# Exploring an antibody interface with a bacterial dUTPase

The target is a bacterial deoxyuridine 5'-triphosphate nucleotidohydrolase (dUTPase).

Target sequence: MKKLAIKILDNRLGTQFPLPAYATAGAAGLDLRALPETDLTITPGETQLIPTGMAIHIADPNYAAVILPRSGLGHKHGIVLGNLVGLIDSDYQGQLFVSCWNRSDKPFELQVGDRIAQLVILPVAQVEFDLVSDFSDSDRGDGGFGSTGIKDRSTEIKDTPK

Starting antibody Fv, numbered sequentially along each chain: VH: QVQLVQSGAEVKKPGSSVKVSCKASGYTFNGDGTHWVRQAPGQGLEWIGVILPPQDLAAYNQKFKGRATITADKSTSTAYMELSSLRSEDTAVYYCARVNRRWPETINLMDVWGQGTLVTVSS VL: QIQLTQSPSSLSASVGDRVTITCSASSSNGNIYWYQQKPGKAPKAWIYKTSNLASGVPSRFSGSGSGTDYTLTISSLQPEDFATYYCQQSNRDPVTFGGGTKVEIK

Structure prediction before any mutation:
Amino acid sequence: MKKLAIKILDNRLGTQFPLPAYATAGAAGLDLRALPETDLTITPGETQLIPTGMAIHIADPNYAAVILPRSGLGHKHGIVLGNLVGLIDSDYQGQLFVSCWNRSDKPFELQVGDRIAQLVILPVAQVEFDLVSDFSDSDRGDGGFGSTGIKDRSTEIKDTPK
Amino acid sequence: QVQLVQSGAEVKKPGSSVKVSCKASGYTFNGDGTHWVRQAPGQGLEWIGVILPPQDLAAYNQKFKGRATITADKSTSTAYMELSSLRSEDTAVYYCARVNRRWPETINLMDVWGQGTLVTVSS
Amino acid sequence: QIQLTQSPSSLSASVGDRVTITCSASSSNGNIYWYQQKPGKAPKAWIYKTSNLASGVPSRFSGSGSGTDYTLTISSLQPEDFATYYCQQSNRDPVTFGGGTKVEIK
Repeated sequence: MKKLAIKILDNRLGTQFPLPAYATAGAAGLDLRALPETDLTITPGETQLIPTGMAIHIADPNYAAVILPRSGLGHKHGIVLGNLVGLIDSDYQGQLFVSCWNRSDKPFELQVGDRIAQLVILPVAQVEFDLVSDFSDSDRGDGGFGSTGIKDRSTEIKDTPK
Repeated sequence: QVQLVQSGAEVKKPGSSVKVSCKASGYTFNGDGTHWVRQAPGQGLEWIGVILPPQDLAAYNQKFKGRATITADKSTSTAYMELSSLRSEDTAVYYCARVNRRWPETINLMDVWGQGTLVTVSS
Repeated sequence: QIQLTQSPSSLSASVGDRVTITCSASSSNGNIYWYQQKPGKAPKAWIYKTSNLASGVPSRFSGSGSGTDYTLTISSLQPEDFATYYCQQSNRDPVTFGGGTKVEIK
């Protein structure tokens, strides 16, 4: 289990409200809770910047975090992210905020402590560009993927299919 | 110990743009919010917007949406506010202000202010 | 958005007087923050989370309120308290300020 440094910025987190945790052994995301000063109404079409009361420091550039909507809130209540996906760089140490967008036609009542988004830690790679004038031809041609685990389209173009 | 030092006064023509800088001195940790607030002569305080980490997440007063752009350069600890399509009513002192979002007791307080930048818009 | 209405817009009082400034929210869900501004200067943080004094603020200042009605009180006005005081909310975007209350010493 990877250790993730966390700093508490709102004393209600870790007392009145639990720290984020995986809900099940197989969960990919940690639930992020809303910690505004008071309950809020987010009206249709409105976006509000919601504090989470916490900061993280990944430190390791082989990882990043993303803030994603919760599927239930997104599907049933139209509560998604105004920036669509929040990307958290490994060197970021500030408070995590959720840009909470109500895309529905109904008011959404946000209570302090509500789980409004999820935090997912992902391995990532940095790259350097290798500038080329053309790509090499491959067994897949223009429309195919080779033997890397995508459909084997290179073998089908030489046969007379049925 | 933390100071916010803003760029100097500017005189601009209507229709042009202005970009005001706000440099944190001493240390601005990469988690603070930088707000922009203006004050027209003899008038009150008017919030323009804020830049918040991560990913330069910004929010704007709807009055300025489309004209104001707030950015930050973390490597130089400098925030910027650019206002386009200037009008004479944009003549004001423009302030930057820090919200220290790393300490629970000051999470919504603009606790450090820049000295202000007078922007005069005249023909 | 939440509109903040300060009252009065200005007042004159004598040194030693008790002064009360009100801040009324059109809809309030949170704390109010207060700033002091002297002519030609940037605002200074004065009261945070409705009732807590910022660093260096004299104990003659106090803040109170909840819901839609908030106050800043100076128990015994001093000459250095001549300034304009602004209330602010930031629980809901956009951040808004009250119109200010100018305190003048007679």

Every structure and every effect on binding described here is computed rather than measured in an experiment.

## CDR-H1, CDR-H2 and CDR-L3

Is tyrosine in place of heavy-chain Phe29 harmful or helpful?

Result: Very harmful, the prediction suggests. Phe29, in CDR-H1, rests against the target's loop residue Gln93. Tyrosine adds only a hydroxyl, which may lack room or a partner here, but the variant cannot be placed reliably on the target, so the cause is uncertain.

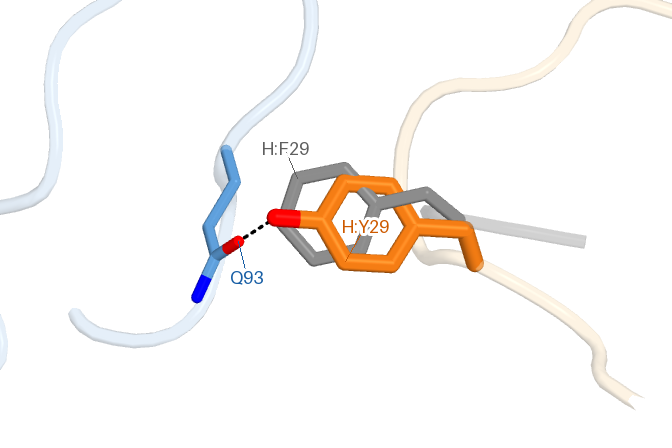
Tyrosine in place of heavy-chain Phe29 near target Gln93, with the old side chain gray, the new one orange and the target blue. Here and below, any dashes link polar atoms that lie close in one sampled model; the text goes by what most predictions agree on, which may be fewer bonds.

Is glutamine in place of heavy-chain Pro53, together with lysine in place of light-chain Arg92, an upgrade?

Result: No, a large predicted downgrade. Pro53, in CDR-H2, has no consistent contact with the target. Arg92, in CDR-L3, hydrogen-bonds to the backbone of target Thr41 and forms a salt bridge with target Glu46. Removing proline may loosen its loop, while lysine keeps arginine's charge but offers fewer hydrogen-bond donors. No dependable complex emerges, and either mutation could be responsible.

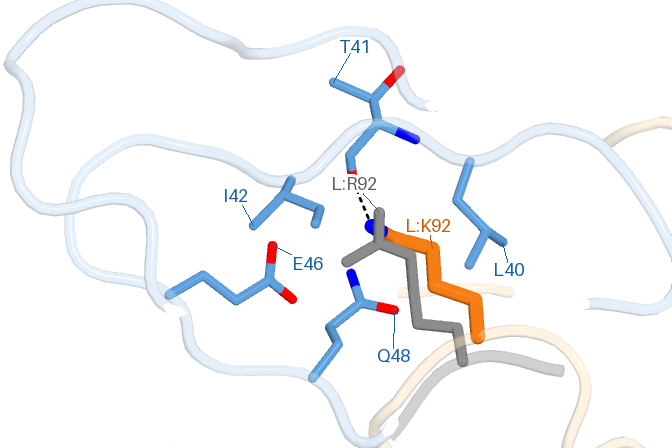
Lysine in place of light-chain Arg92, near target Thr41 and Glu46.

Which is predicted to bind more strongly, the starting design or a variant with tyrosine in place of heavy-chain Pro54?

Result: The starting design has the stronger computed binding. Pro54, in CDR-H2, lies against target Tyr92. A bulky aromatic ring may crowd that spot, although the variant's modelled position is too uncertain to confirm this.

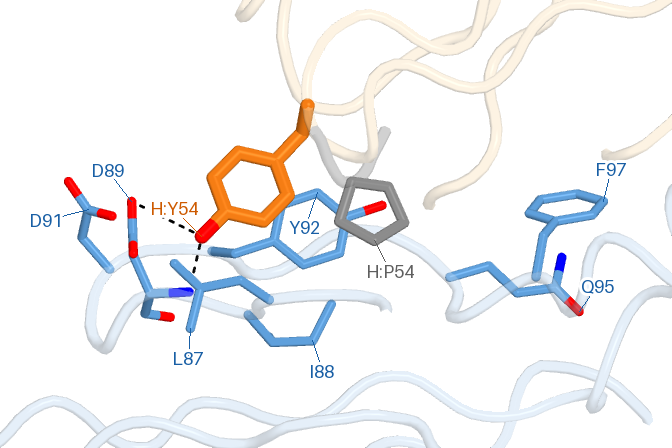
Tyrosine in place of heavy-chain Pro54, near target Ile88, Tyr92 and Phe97.

Is asparagine in place of light-chain Arg92 harmful or helpful?

Result: Very harmful, as modelled. Asparagine is short and neutral, so it cannot reproduce the salt bridge to target Glu46 and may not reach the target's Thr41 backbone. The variant yields no trustworthy structure, but one inference is that the starting interface leans heavily on those bonds.

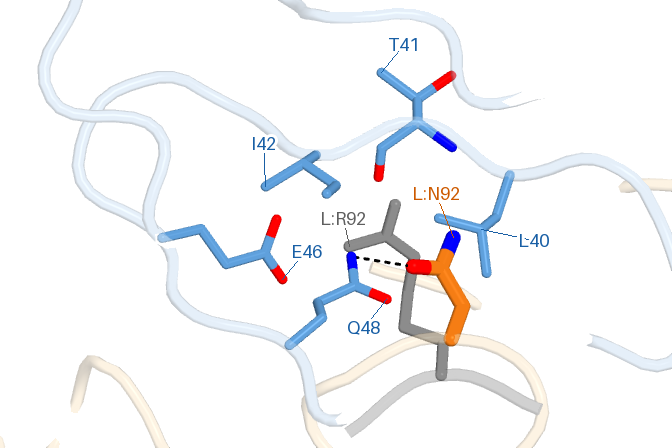
Asparagine in place of light-chain Arg92, near target Leu40, Thr41 and Glu46.

## The light chain opposite target Glu37 to Leu49

Is valine in place of light-chain Asn29, with leucine in place of light-chain Asp93, an upgrade?

Result: Yes, a predicted upgrade, and both mutations carry forward. In CDR-L1, Asn29 only grazes target Thr38, and valine just brushes Thr38 and neighboring Glu37. In CDR-L3, position 93 keeps its backbone hydrogen bond to target Gln48. Leucine gives up aspartate's packing on Gln48 and its hydrogen bond to the backbone of target Leu49, and packs against Leu49 instead.

Elsewhere, heavy-chain Lys74 gains a salt bridge with target Asp91, and light-chain Asn91 settles against target Glu37. The hydrophobic pairing of leucines is a plausible benefit, but neither mutation is tested alone.

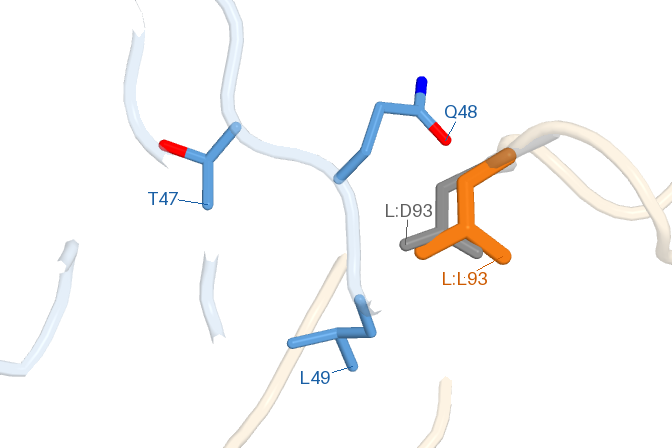
Leucine in place of light-chain Asp93, near target Thr47, Gln48 and Leu49.

Rank phenylalanine in place of light-chain Asn91, plus histidine in place of light-chain Leu93, against the best design so far: which is expected to bind more strongly?

Result: The best design so far, by a wide computed margin. Asn91 hydrogen-bonds to the backbone of target Glu37 and Thr38, and to the Thr38 side chain. A phenylalanine side chain can make none of these bonds, and histidine brings polarity to the position facing target Leu49. Either could hurt, and there is no reliable model of the complex to consult.

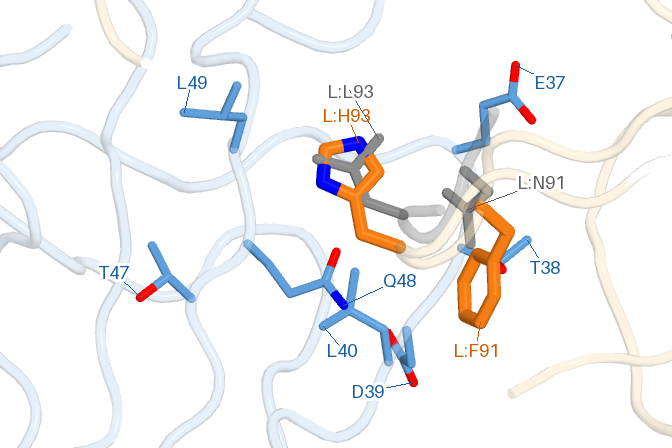
Phenylalanine in place of light-chain Asn91 and histidine in place of light-chain Leu93, near target Glu37, Thr38, Gln48 and Leu49.

## Around target Phe97 and Glu37

Is isoleucine in place of heavy-chain Leu52, with glycine in place of heavy-chain Pro54, harmful or helpful?

Result: Very helpful, according to the prediction, and both mutations are kept. Isoleucine sits against target Phe97 as leucine does, while glycine retains only a faint touch on target Tyr92. Next door, heavy-chain Gln55 now packs against both of those aromatic residues, and farther away heavy-chain Ile107 meets target Leu9.

The variant loses heavy-chain Leu57's contact with target Phe97, the heavy-chain Lys74 salt bridge and a hydrogen bond from light-chain Asn91 to target Thr38. Glycine's flexibility may let Gln55 settle in, though isoleucine's different branching could also contribute.

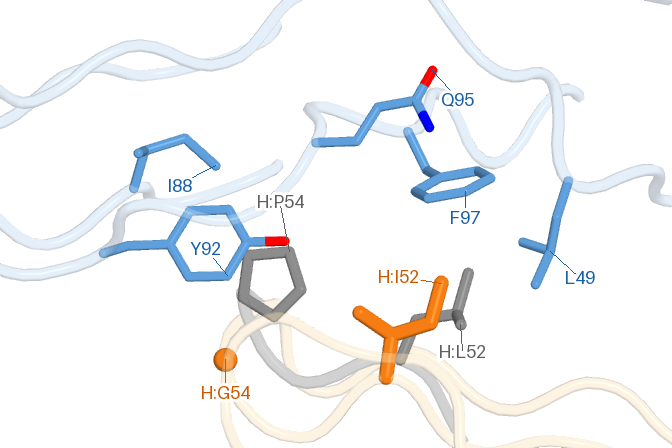
Isoleucine in place of heavy-chain Leu52 and glycine in place of heavy-chain Pro54, near target Tyr92 and Phe97.

Is tyrosine in place of both heavy-chain Leu57 and heavy-chain Asn108 an upgrade?

Result: No, a steep downgrade in the model. Position 57 keeps its contact with target Leu49 but exchanges target Asn83 for Ser99. At position 108, in CDR-H3, a hydrogen bond to target Glu37 gives way to simple packing. Heavy-chain Ile107 and light-chain Tyr33 and Asn91 also lose packing contacts. Covering a carboxylate without bonding to it may be costly, and either ring could disturb the fit.

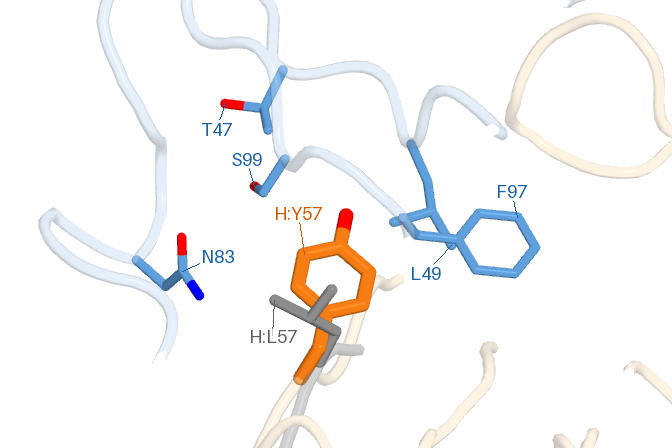
Tyrosine in place of heavy-chain Leu57, near target Leu49, Asn83 and Ser99.

Which is predicted to bind more strongly, the best design so far or a variant with tyrosine in place of light-chain Val29 and leucine in place of light-chain Arg92?

Result: The best design so far is expected to be stronger. Tyrosine merely skims target Thr38. Leucine keeps arginine's contact with target Leu40 and adds target Gln48, but forfeits the bonds to target Thr41 and Glu46. Nearby, the light chain gains hydrogen bonds and loses packing around target Glu37 and Thr38. Losing arginine's bonds may explain the decline, but the tyrosine cannot be ruled out.

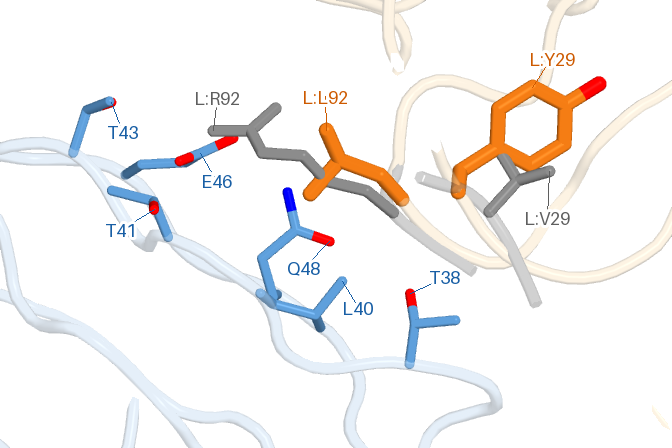
Leucine in place of light-chain Arg92 and tyrosine in place of light-chain Val29, near target Thr38, Leu40, Glu46 and Gln48.

## CDR-H3 beside target Gln95

Is leucine in place of heavy-chain Arg101 harmful or helpful?

Result: Helpful, the computation suggests, and this variant becomes the best design so far. Both side chains lean on target Phe97, but with leucine the backbone also hydrogen-bonds to the backbone of target Gln95. Heavy-chain Ile107 shifts from target Leu9 to target Pro51, Gln95 and Phe97, while the light chain sheds some contact with target Glu37 and Thr38. A compact, uncharged side chain probably lets CDR-H3 fit this hydrophobic surface more closely.

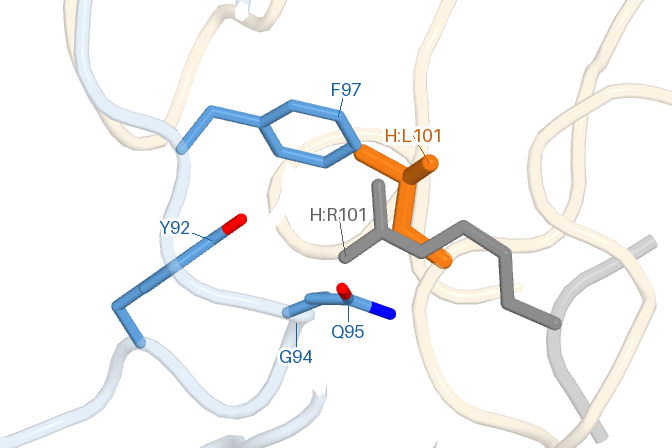
Leucine in place of heavy-chain Arg101, near target Gln95 and Phe97.

Is aspartate in place of both heavy-chain Arg102 and light-chain Gly30 an upgrade?

Result: No, a major predicted downgrade. Arg102's backbone hydrogen bond to target Lys7 disappears, and its replacement hardly reaches target Leu9, Gly94 and Gln95. Where Gly30 makes only glancing contact, Asp30 packs against target Glu37 and Thr38 and hydrogen-bonds to the latter, but puts its negative charge beside Glu37's. Although some contacts form elsewhere, heavy-chain Asn108 loses its hydrogen bond to that glutamate. Repulsion is a reasonable suspect, as is the change in CDR-H3.

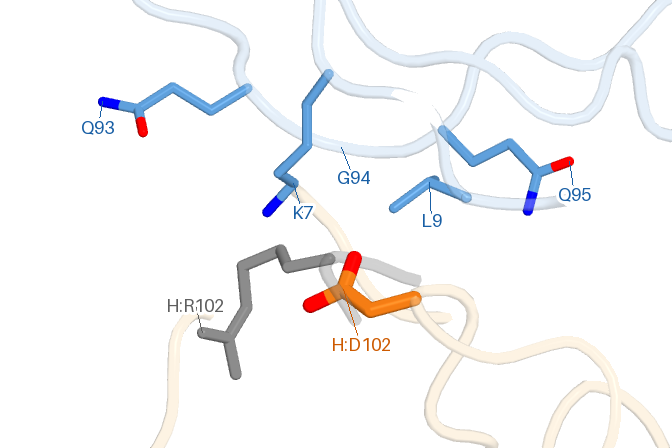
Aspartate in place of heavy-chain Arg102, near target Lys7, Leu9 and Gln95.

## CDR-H2 and the light-chain loops

Rank tryptophan in place of heavy-chain Gln55 against the best design so far: which is expected to bind more strongly?

Result: The best design so far has the stronger predicted binding. Gln55 nestles among target Ile88, Tyr92, Leu96 and Phe97 and hydrogen-bonds to the Phe97 backbone. Tryptophan keeps that packing, reaches target Ile67 and hydrogen-bonds to Tyr92, but loses the backbone bond. Satisfying the target's backbone may matter more here than covering extra surface.

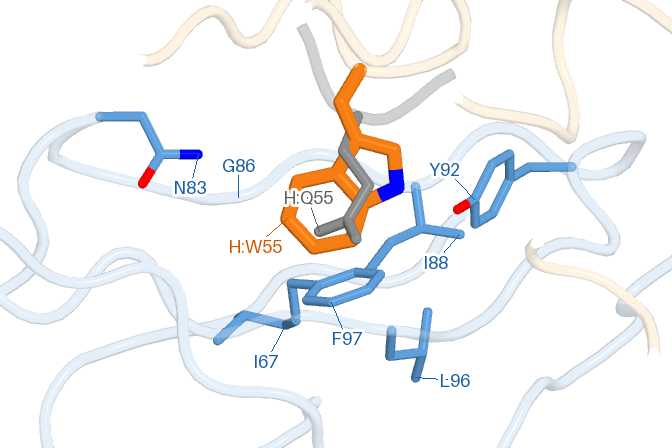
Tryptophan in place of heavy-chain Gln55, near target Ile67, Ile88, Tyr92, Leu96 and Phe97.

Is proline in place of heavy-chain Leu57, with glutamate in place of light-chain Gly30, harmful or helpful?

Result: Severely harmful, by the model's estimate. Position 57 trades target Asn83 for Leu49, and the new glutamate presses against target Glu37. Despite gains elsewhere, heavy-chain Ile107 comes away from target Pro51, Gln95 and Phe97. Proline may distort CDR-H2, and an acid again lies beside an acid, but the two effects cannot be separated.

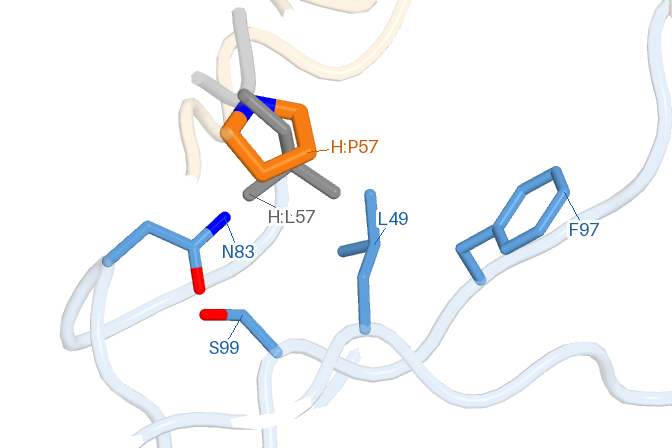
Proline in place of heavy-chain Leu57, near target Leu49 and Asn83.

Is asparagine in place of light-chain Arg92 an upgrade when made in the best design so far?

Result: No, more of a sidegrade, with predicted binding about the same. The bonds to target Thr41 and Glu46 vanish, and asparagine rests on target Leu40. Light-chain Tyr33 gains packing on target Glu37, and light-chain Asn91 switches its hydrogen bond from the side chain of target Thr38 to its backbone. The same mutation is very costly in the starting design, so the intervening changes may have reduced reliance on the arginine. Arg92 stays.

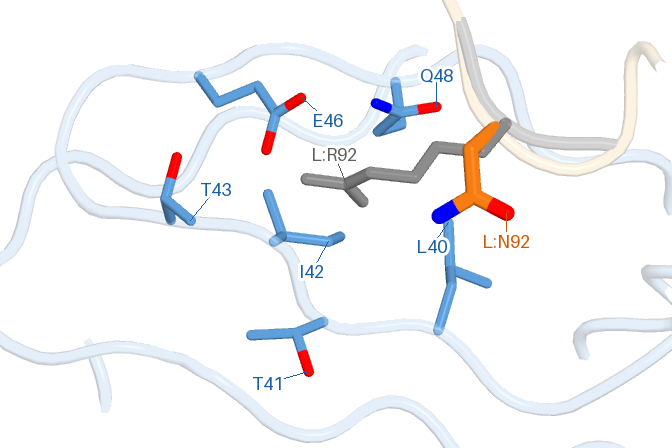
Asparagine in place of light-chain Arg92, near target Leu40, Thr41, Thr43 and Glu46.

## The whole interface

The best design overall carries heavy-chain Ile52, Gly54 and Leu101 with light-chain Val29 and Leu93. It ranks far above the start in predicted binding, and its interface is modelled with confidence.

Final sequence: VH: QVQLVQSGAEVKKPGSSVKVSCKASGYTFNGDGTHWVRQAPGQGLEWIGVIIPGQDLAAYNQKFKGRATITADKSTSTAYMELSSLRSEDTAVYYCARVNLRWPETINLMDVWGQGTLVTVSS VL: QIQLTQSPSSLSASVGDRVTITCSASSSVGNIYWYQQKPGKAPKAWIYKTSNLASGVPSRFSGSGSGTDYTLTISSLQPEDFATYYCQQSNRLPVTFGGGTKVEIK

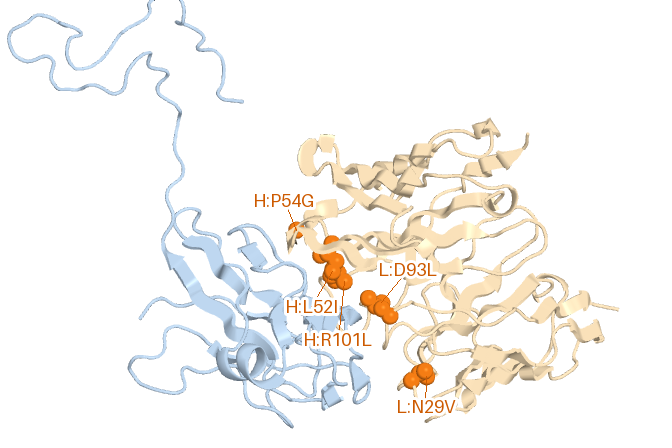
The final complex, with the target pale blue, the binder pale orange and side chains that differ from the start as orange spheres.

Around target Phe97, the predictions favor aliphatic side chains at heavy-chain positions 52, 101 and 107, and a glutamine at 55 that both packs and bonds to the target's backbone. Heavy-chain Gly54 is favored in combination with Ile52. Larger aromatics at heavy-chain 29, 54 or 55 fare worse, as do paired mutations that replace heavy-chain Leu57 or Arg102.

Around target Glu37 and Thr38, they favor neutral hydrogen-bonding partners: light-chain Asn31, Tyr33 and Asn91, and heavy-chain Asn108. Acids at light-chain 30 and aromatics at light-chain 91 or heavy-chain 108 look best avoided, though that evidence comes only from paired mutations.

Along target Thr41 to Leu49, they favor light-chain Leu93, introduced alongside Val29, and arginine at light-chain 92, whose value appears to depend on how well the rest of the interface holds.